# Mutating a minibinder against an ANTAR domain-containing protein

The surface covered by the binder in this study was a mostly helical patch of an ANTAR domain-containing protein from an Actinomycetota bacterium, where hydrophobic side chains lie among polar and charged ones. The binder was a helical miniprotein of 94 residues.

Target sequence: MKSTHDDPTLPEDHDEIKREELEALEREVDGLKTALGTRTLIGKAIGLIIEREGVNETEAFEMLKTMSQHTNVRLRDVAARLAQEAQPAGKQEPEAPPP

Starting binder sequence: SSEEEEYLRKAERRIDKMNISEEDKKFLKEIIRKLLEDPEKYGQSEELIKELRRRGLFLRIISVMIALLIAGKYISPEEKKKIIIALKNFLKPQ

A model of the two together, with the target as the first chain:
């Protein structure tokens, strides 16, 4: 059973093709924005690991890769979680000034 | 066995070299042992994850677990699986 309200030979199909091409370009732009955001998250995670663990950049990146490979979690998700979870809840919060 | 104790001693020695309080070193050692005992229970404990965050130790415990995975010949396949399970649970969205 198929539902077919579409008629591929009419002028509306030509407009639909152009719309699909524009939507595909928009998806590519969104994908590029996502990739840039992913690179930024990885950089943040690396910087935090260097600061907290006292390792160099190569060692920090290997930590992320090892975790990603062994857990089958995407590298960007590992980086995002480490960046978020690395914020000490009791260390610094926008709150009262120190005593 | 003595080999099973050897990898735990290596993890504890890594913790002892950290520039953190003695209280936090003791806490990390306890958490590593708990994660090896029951990684599902402790890896999914919101209370444990909150406490690690409060003490600023979340990256510390992660680095210890990674070091254990990298030193694979000193840790049994069974404990390696437990560390992987703990890491997966820590990586889940809260």
């Amino acid at each position: 059973m198929k539902s077919t309200h579409d008629d591929p030979t009419l002028p509306e199909d030509h407009d639909e093709i152009k719309r699909e091409e524009l939507e595909a370009l928009e998806r590519e732009v969104d994908g590029l924005k996502t990739a840039l955001g992913t690179r930024t998250l990885i950089g943040k995670a690396i910087g935090l690991i260097i600061e907290r663990e006292g390792v160099n950049e190569t060692e920090a990146f290997e930590m992320l890769k090892t975790m990603s490979q062994h857990t089958n979690v995407r590298l960007r998700d590992v980086a995002a979680r480490l960046a978020q979870e690395a914020q000490p809840a009791g260390k610094q919060e926008p709150e009262a000034p120190p005593p | 066995s003595s080999e099973e104790e050897e990898y735990l001693r290596k993890a504890e020695r890594r913790i002892d070299k950290m520039n953190i309080s003695e209280e936090d070193k003791k806490f990390l050692k306890e958490i590593i042992r708990k994660l090896l005992e029951d990684p599902e229970k402790y890896g999914q404990s919101e209370e444990l994850i909150k406490e690690l965050r409060r003490r600023g130790l979340f990256l510390r415990i992660i680095s210890v677990m990674i070091a254990l995975l990298i030193a694979g010949k000193y840790i049994s396949p069974e404990e390696k699986k437990k560390i992987i399970i703990a890491l997966k649970n820590f990586l889940k969205p809260q």

All structures and changes in binding described here were computed, and none was checked by experiment. Each design carried one mutation and was compared with the template, the best binder up to that point. The starting binder, which served as the first template, could not be placed on the target with confidence.

## Design 1: R60T

R60T replaced a long, positive arginine in the binder's fifth helix with a short, neutral threonine. Without a reliable starting pose, R60 had no known partners. When R60T was evaluated, the result was a predicted looser binder than the template. Its placement was also uncertain, so contacts could not explain the loss, and the arginine stayed.

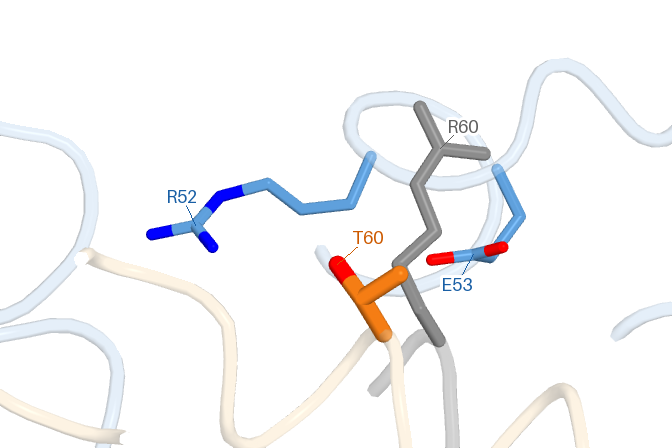
R60T beside target R52 and E53, with the old side chain in gray, the new one in orange and target residues in blue. Each close-up shows one of several predicted models, with close polar atoms joined by dashes; the discussion ignores those that don't recur across predictions.

## Design 2: L59I

The neighboring leucine, whose contacts were likewise unknown, became isoleucine. Think of L59I as a predicted upgrade to binding. The complex now had a credible pose, with I59 resting against target I49, R52, L82 and E85. Isoleucine branches closer to the backbone than leucine, and that shape may have fitted better among the two hydrophobic residues and the carbon stems of the charged ones. This design became the template.

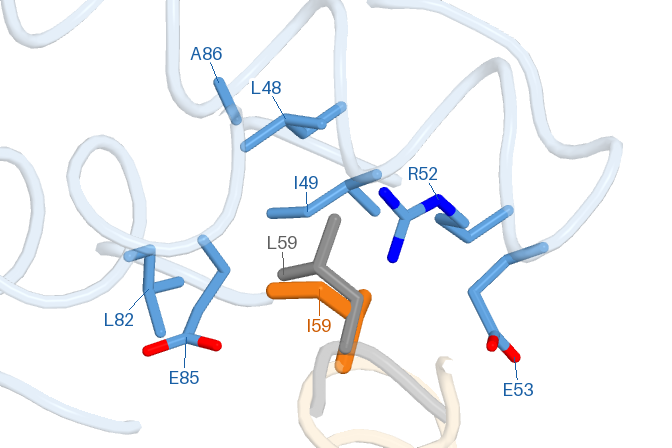
L59I among target L48, I49, R52, E53, L82, E85 and A86.

## Design 3: I49R

The binder's own I49, in its fourth helix, only grazed target R81 before being changed to arginine. In models of the complex, the I49R variant bound less favorably than the template. No dependable pose emerged. A new positive charge near target R81 may have been repelled, or the isoleucine may have supported the binder's fold. The mutation was dropped.

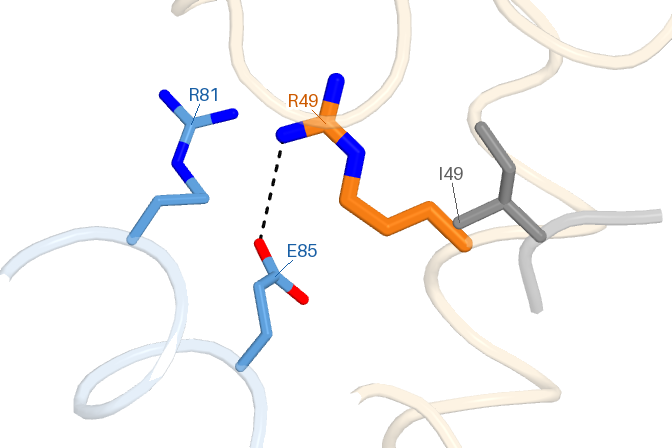
I49R with target R81 and E85.

## Design 4: L91D

Binder L91, in the sixth helix, lay against target T71, V73, V78 and R81. With aspartate installed there, the binder was predicted to be far inferior, and its pose became uncertain. Although aspartate can pair with arginine, it probably could not replace leucine's packing against the valines, and burying a charge means stripping away its water. Leucine was retained.

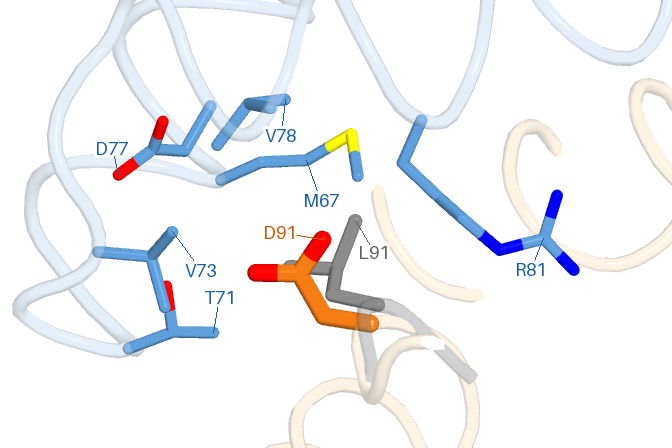
L91D laid onto the earlier design's pose, with target M67, T71, V73, D77, V78 and R81.

## Design 5: I62V

I62V trimmed one carbon from a side chain in the binder's fifth helix that touched target M67. The computed verdict on this change was that it destabilized binding. The variant had no trustworthy pose, but valine was plausibly too short to pack well against the methionine. The template was unchanged.

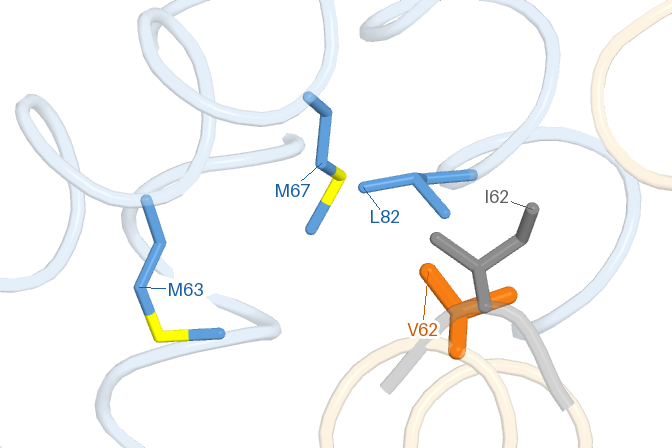
I62V with target M63, M67 and L82.

## Design 6: F90M

Binder F90, in the sixth helix, made a hydrogen bond to target R81 through its backbone. F90M exchanged its ring for a flexible hydrophobic chain. In this variant, the predicted interaction with the target was weakened, and the placement was unreliable. Methionine has the same backbone, so the hydrogen bond alone did not explain the result. The ring may have helped hold the helix in position, and it was kept.

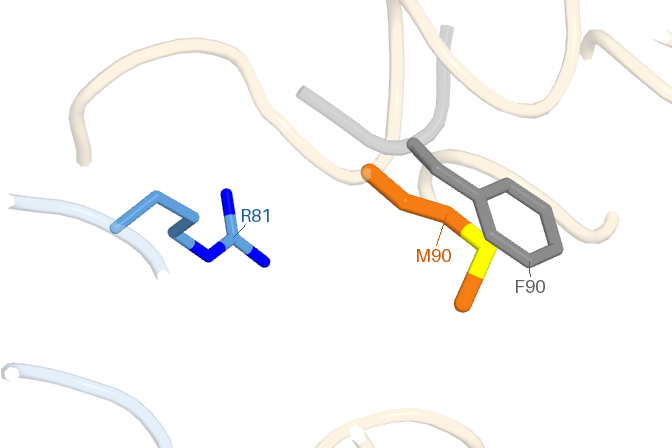
F90M with target R81.

## Design 7: L87A

Binder L87, also in the sixth helix, brushed target M67 and T71. Cutting it back to alanine gave a binder predicted to be about as tight as the template. However, the variant adopted a different pose, with A87 against target L32. The tie therefore did not show that leucine was dispensable in the original arrangement, and L87A was not carried forward.

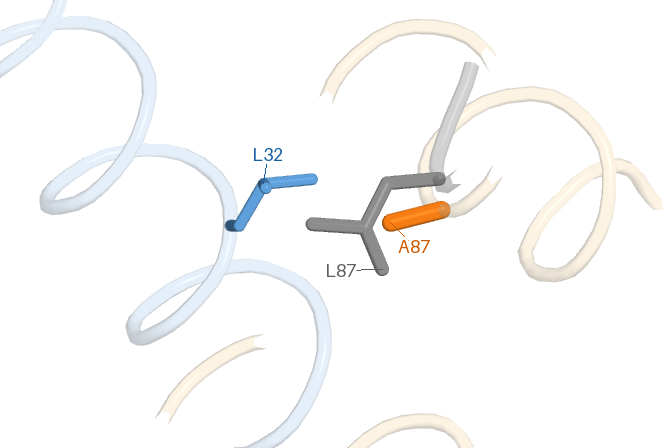
L87A with target L32, the old binder laid onto the new pose.

## Design 8: F90Q

F90Q put a polar amide at the binder position whose backbone bonded to target R81. Think of this mutation as a large predicted downgrade. It left no convincing pose. The drop was steeper than with methionine, suggesting that hydrophobic character mattered here, perhaps for packing within the binder. Phenylalanine stayed.

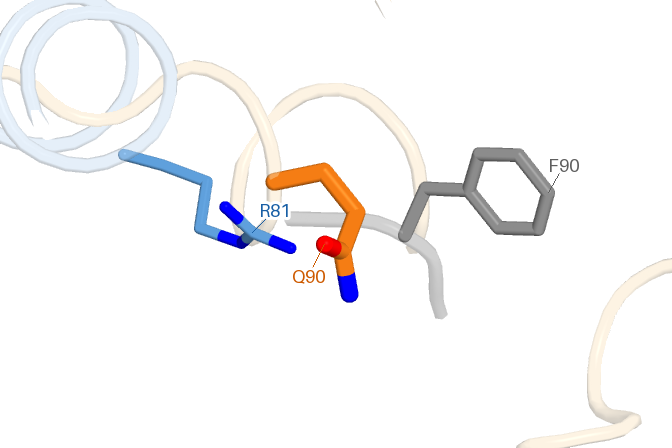
F90Q laid onto the earlier design's pose, with target R81.

## Design 9: F90Y

F90Y added a hydroxyl to the ring of the same binder residue, the backbone partner of target R81. In the modelled complex, this variant bound less favorably than the template and could not be placed reliably. Aromatic character alone was apparently insufficient. All three replacements were consistent with a site suited to phenylalanine's particular shape and nonpolar ring, and none was adopted.

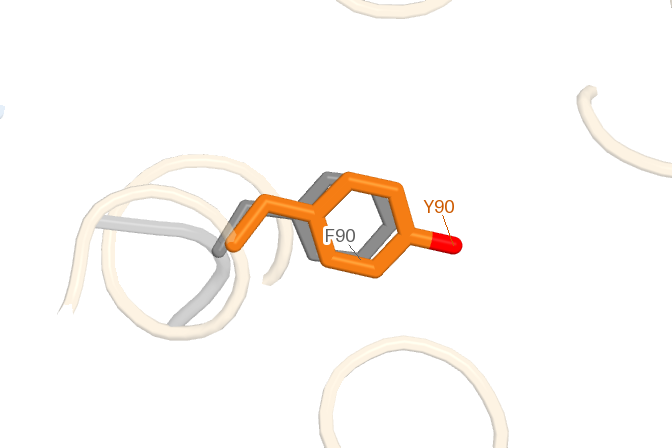
F90Y, with no target residue close enough to be drawn.

## Design 10: Q94I

The binder's last residue, Q94, sat in a loop and made only glancing contact with target R81. With Q94I installed, the binder was expected to be inferior, and its pose was in doubt. So light a contact explained little, though an exposed chain end may simply have suited a polar residue better. Glutamine remained.

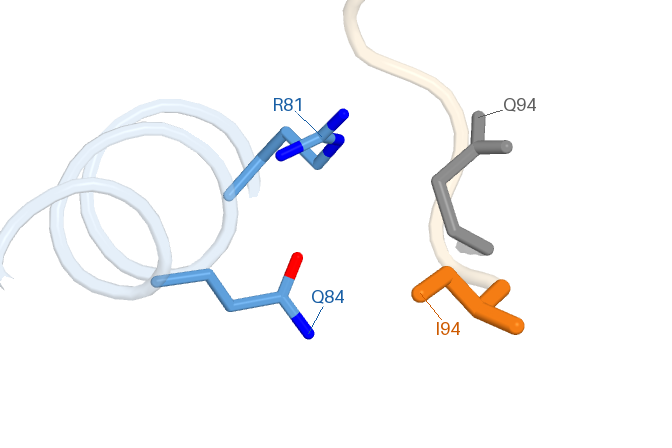
Q94I laid onto the earlier design's pose, with target R81 and Q84.

## Design 11: I84L

Binder I84, in the sixth helix, leaned on target H70, and I84L moved its branch point without changing its size. The prediction judged this change strongly destabilizing for binding. No firm pose was found. Since the two residues are similarly hydrophobic, shape was the likely cause, either against the histidine or within the binder. Isoleucine was kept.

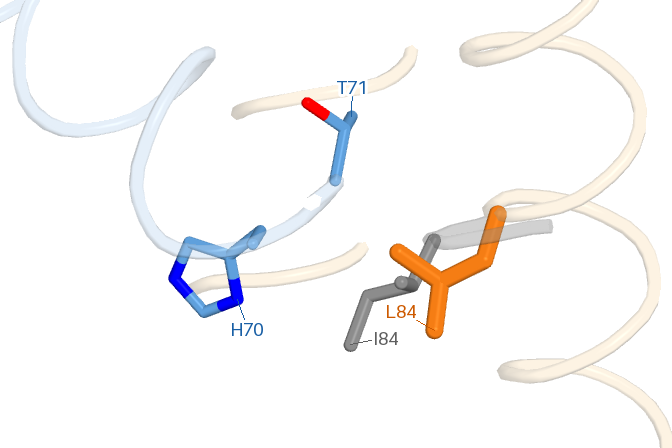
I84L with target H70 and T71.

## Design 12: I62L

I62L made the same exchange in the binder's fifth helix, at the isoleucine touching target M67. In the I62L variant, the computed interaction was strengthened. Leucine kept that contact and also reached target L82. Together with the earlier valine result, this suggested that the site rewarded hydrophobic bulk farther from the backbone. The design became the template.

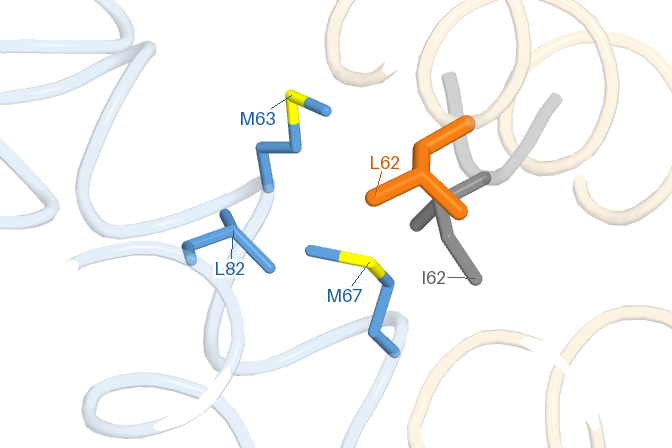
I62L with target M63, M67 and L82.

## Design 13: L69I

Farther along the fifth helix, binder L69 rested on target H70. Replacing it with isoleucine produced a predicted tighter binder than the template. I69 still met H70, while binder L91 lost its contact with target R81, so the contacts did not account for the gain. A subtle improvement in fit was possible. L69I joined L59I and I62L in the template.

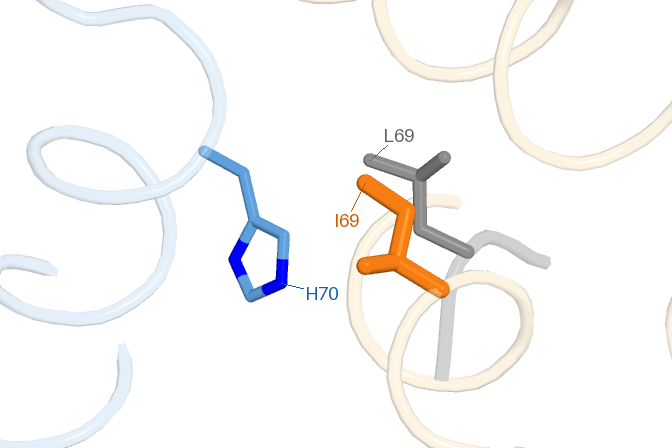
L69I with target H70.

## Design 14: I66V

Binder I66, in the fifth helix, packed against target T66 and M67, and I66V shortened it by one carbon. In the prediction, this counted as an upgrade. Valine kept both partners, while binder I59 regained a contact with target E85 that had lapsed and binder I84 picked up target T71. The smaller side chain may have let both helices settle closer to the target. I66V was carried forward.

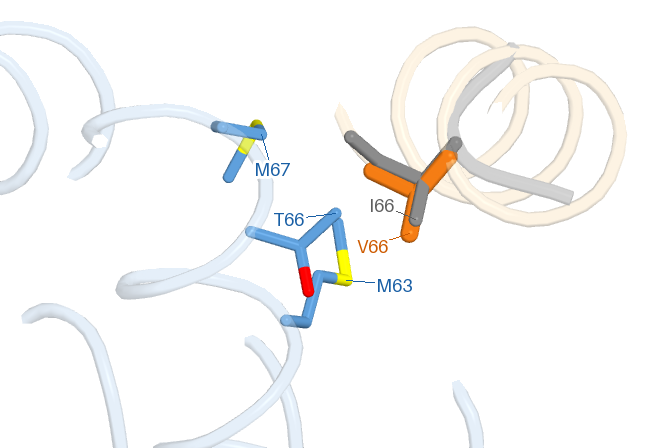
I66V with target M63, T66 and M67.

## Design 15: V66L

V66L enlarged the new binder valine, which lay against target T66 and M67. In models of the complex, the variant bound less favorably than the template. Leucine added target M63 to those partners, but binder I59, S63 and I84 lost their packing on target E85, M63 and T71, respectively. The extra bulk probably propped the interface apart, which shows how a local gain can cost contacts elsewhere. Valine stayed.

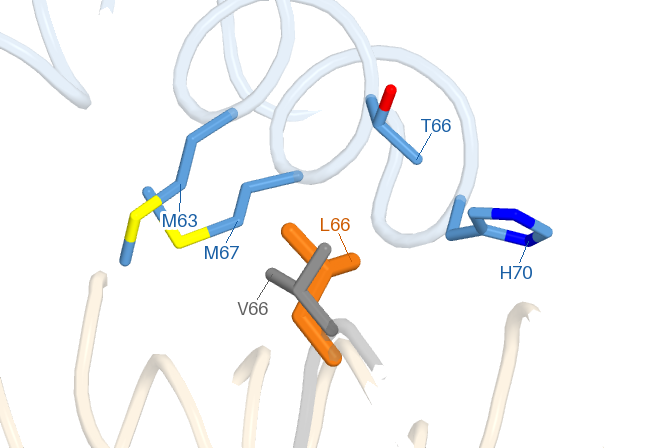
V66L with target M63, T66, M67 and H70.

## Design 16: R60T

R60T was tried again on the current template, where binder R60 formed a salt bridge with target E53 and a hydrogen bond to the backbone of target R52. With threonine installed, the binder was predicted to be roughly equivalent. T60 lost both interactions but made a hydrogen bond to E53, which may have compensated. The contrast with the first design showed that a mutation's effect can depend on the surrounding sequence. The template kept its arginine.

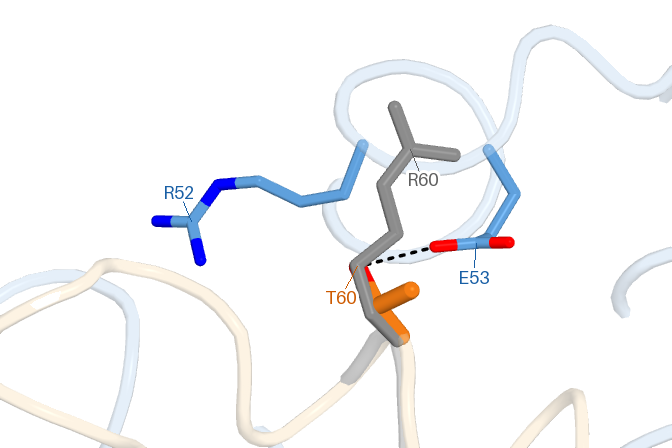
R60T with target R52 and E53.

## Design 17: R13E

R13E reversed a charge in the binder's first helix, at a position with no persistent target contact. The computed verdict was essentially neutral for binding. Glutamate found no steady partner either, probably because the position lay away from the interface. The mutation was not adopted.

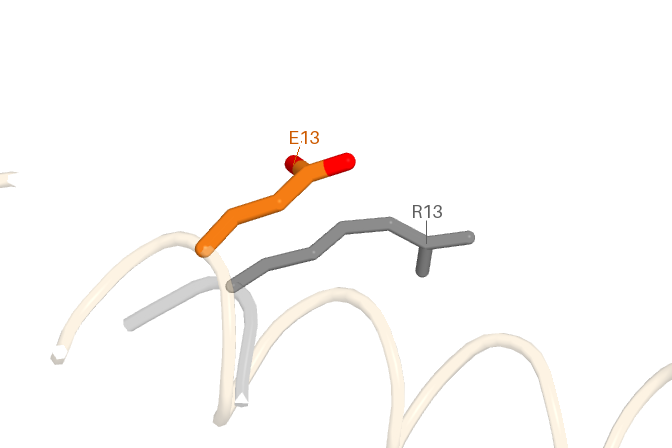
R13E, with no target residue close enough to be drawn.

## The final design

The best design combined L59I, I62L, I66V and L69I, all conservative changes in the fifth helix. It was predicted to bind far better than the starting binder, with a confidently modelled interface.

Final binder sequence: SSEEEEYLRKAERRIDKMNISEEDKKFLKEIIRKLLEDPEKYGQSEELIKELRRRGLFIRILSVMVALIIAGKYISPEEKKKIIIALKNFLKPQ

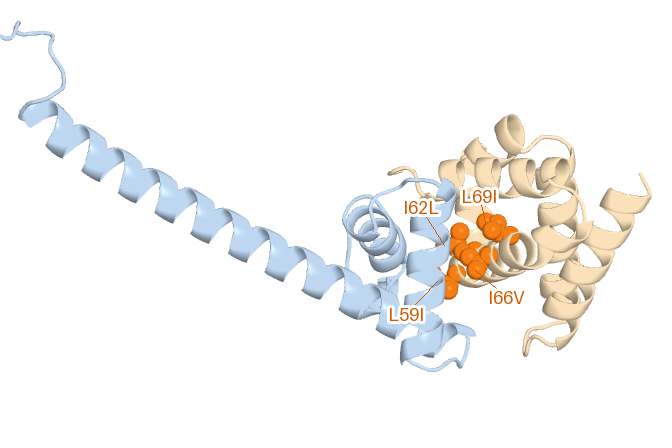
The final complex, with the target in pale blue, the binder in pale orange and side chains that differ from the start as orange spheres.

## What this target wants from a binder

The predictions favored closely fitted hydrophobic side chains on the binder's fifth and sixth helices. On the fifth, they favored isoleucine at 59 against target L48, I49, R52, L82 and E85, and leucine at 62 to reach target M67 and L82. A small valine suited position 66 over target T66 and M67, and isoleucine suited 69 against target H70. On the sixth, they favored keeping I84 against target H70 and T71, phenylalanine at 90, and L91 against target M67, T71, V78 and R81.

Polar contacts bordered this core in the final model. Binder R53 paired with target E85, though it also lay near the like charge of target R81. Binder R60 and S63 engaged target E53, and the backbones of binder F90 and K92 bonded to target R81. Of these positions, 60 tolerated threonine in the improved template.

The predictions disfavored aspartate at binder position 91, glutamine at 90 and leucine at 84 most strongly. They also argued against methionine or tyrosine at 90, valine at 62, leucine at 66, arginine at 49 and isoleucine at 94. Leucine, isoleucine and valine were not interchangeable on this surface, where the preferred size and branching changed from one position to the next.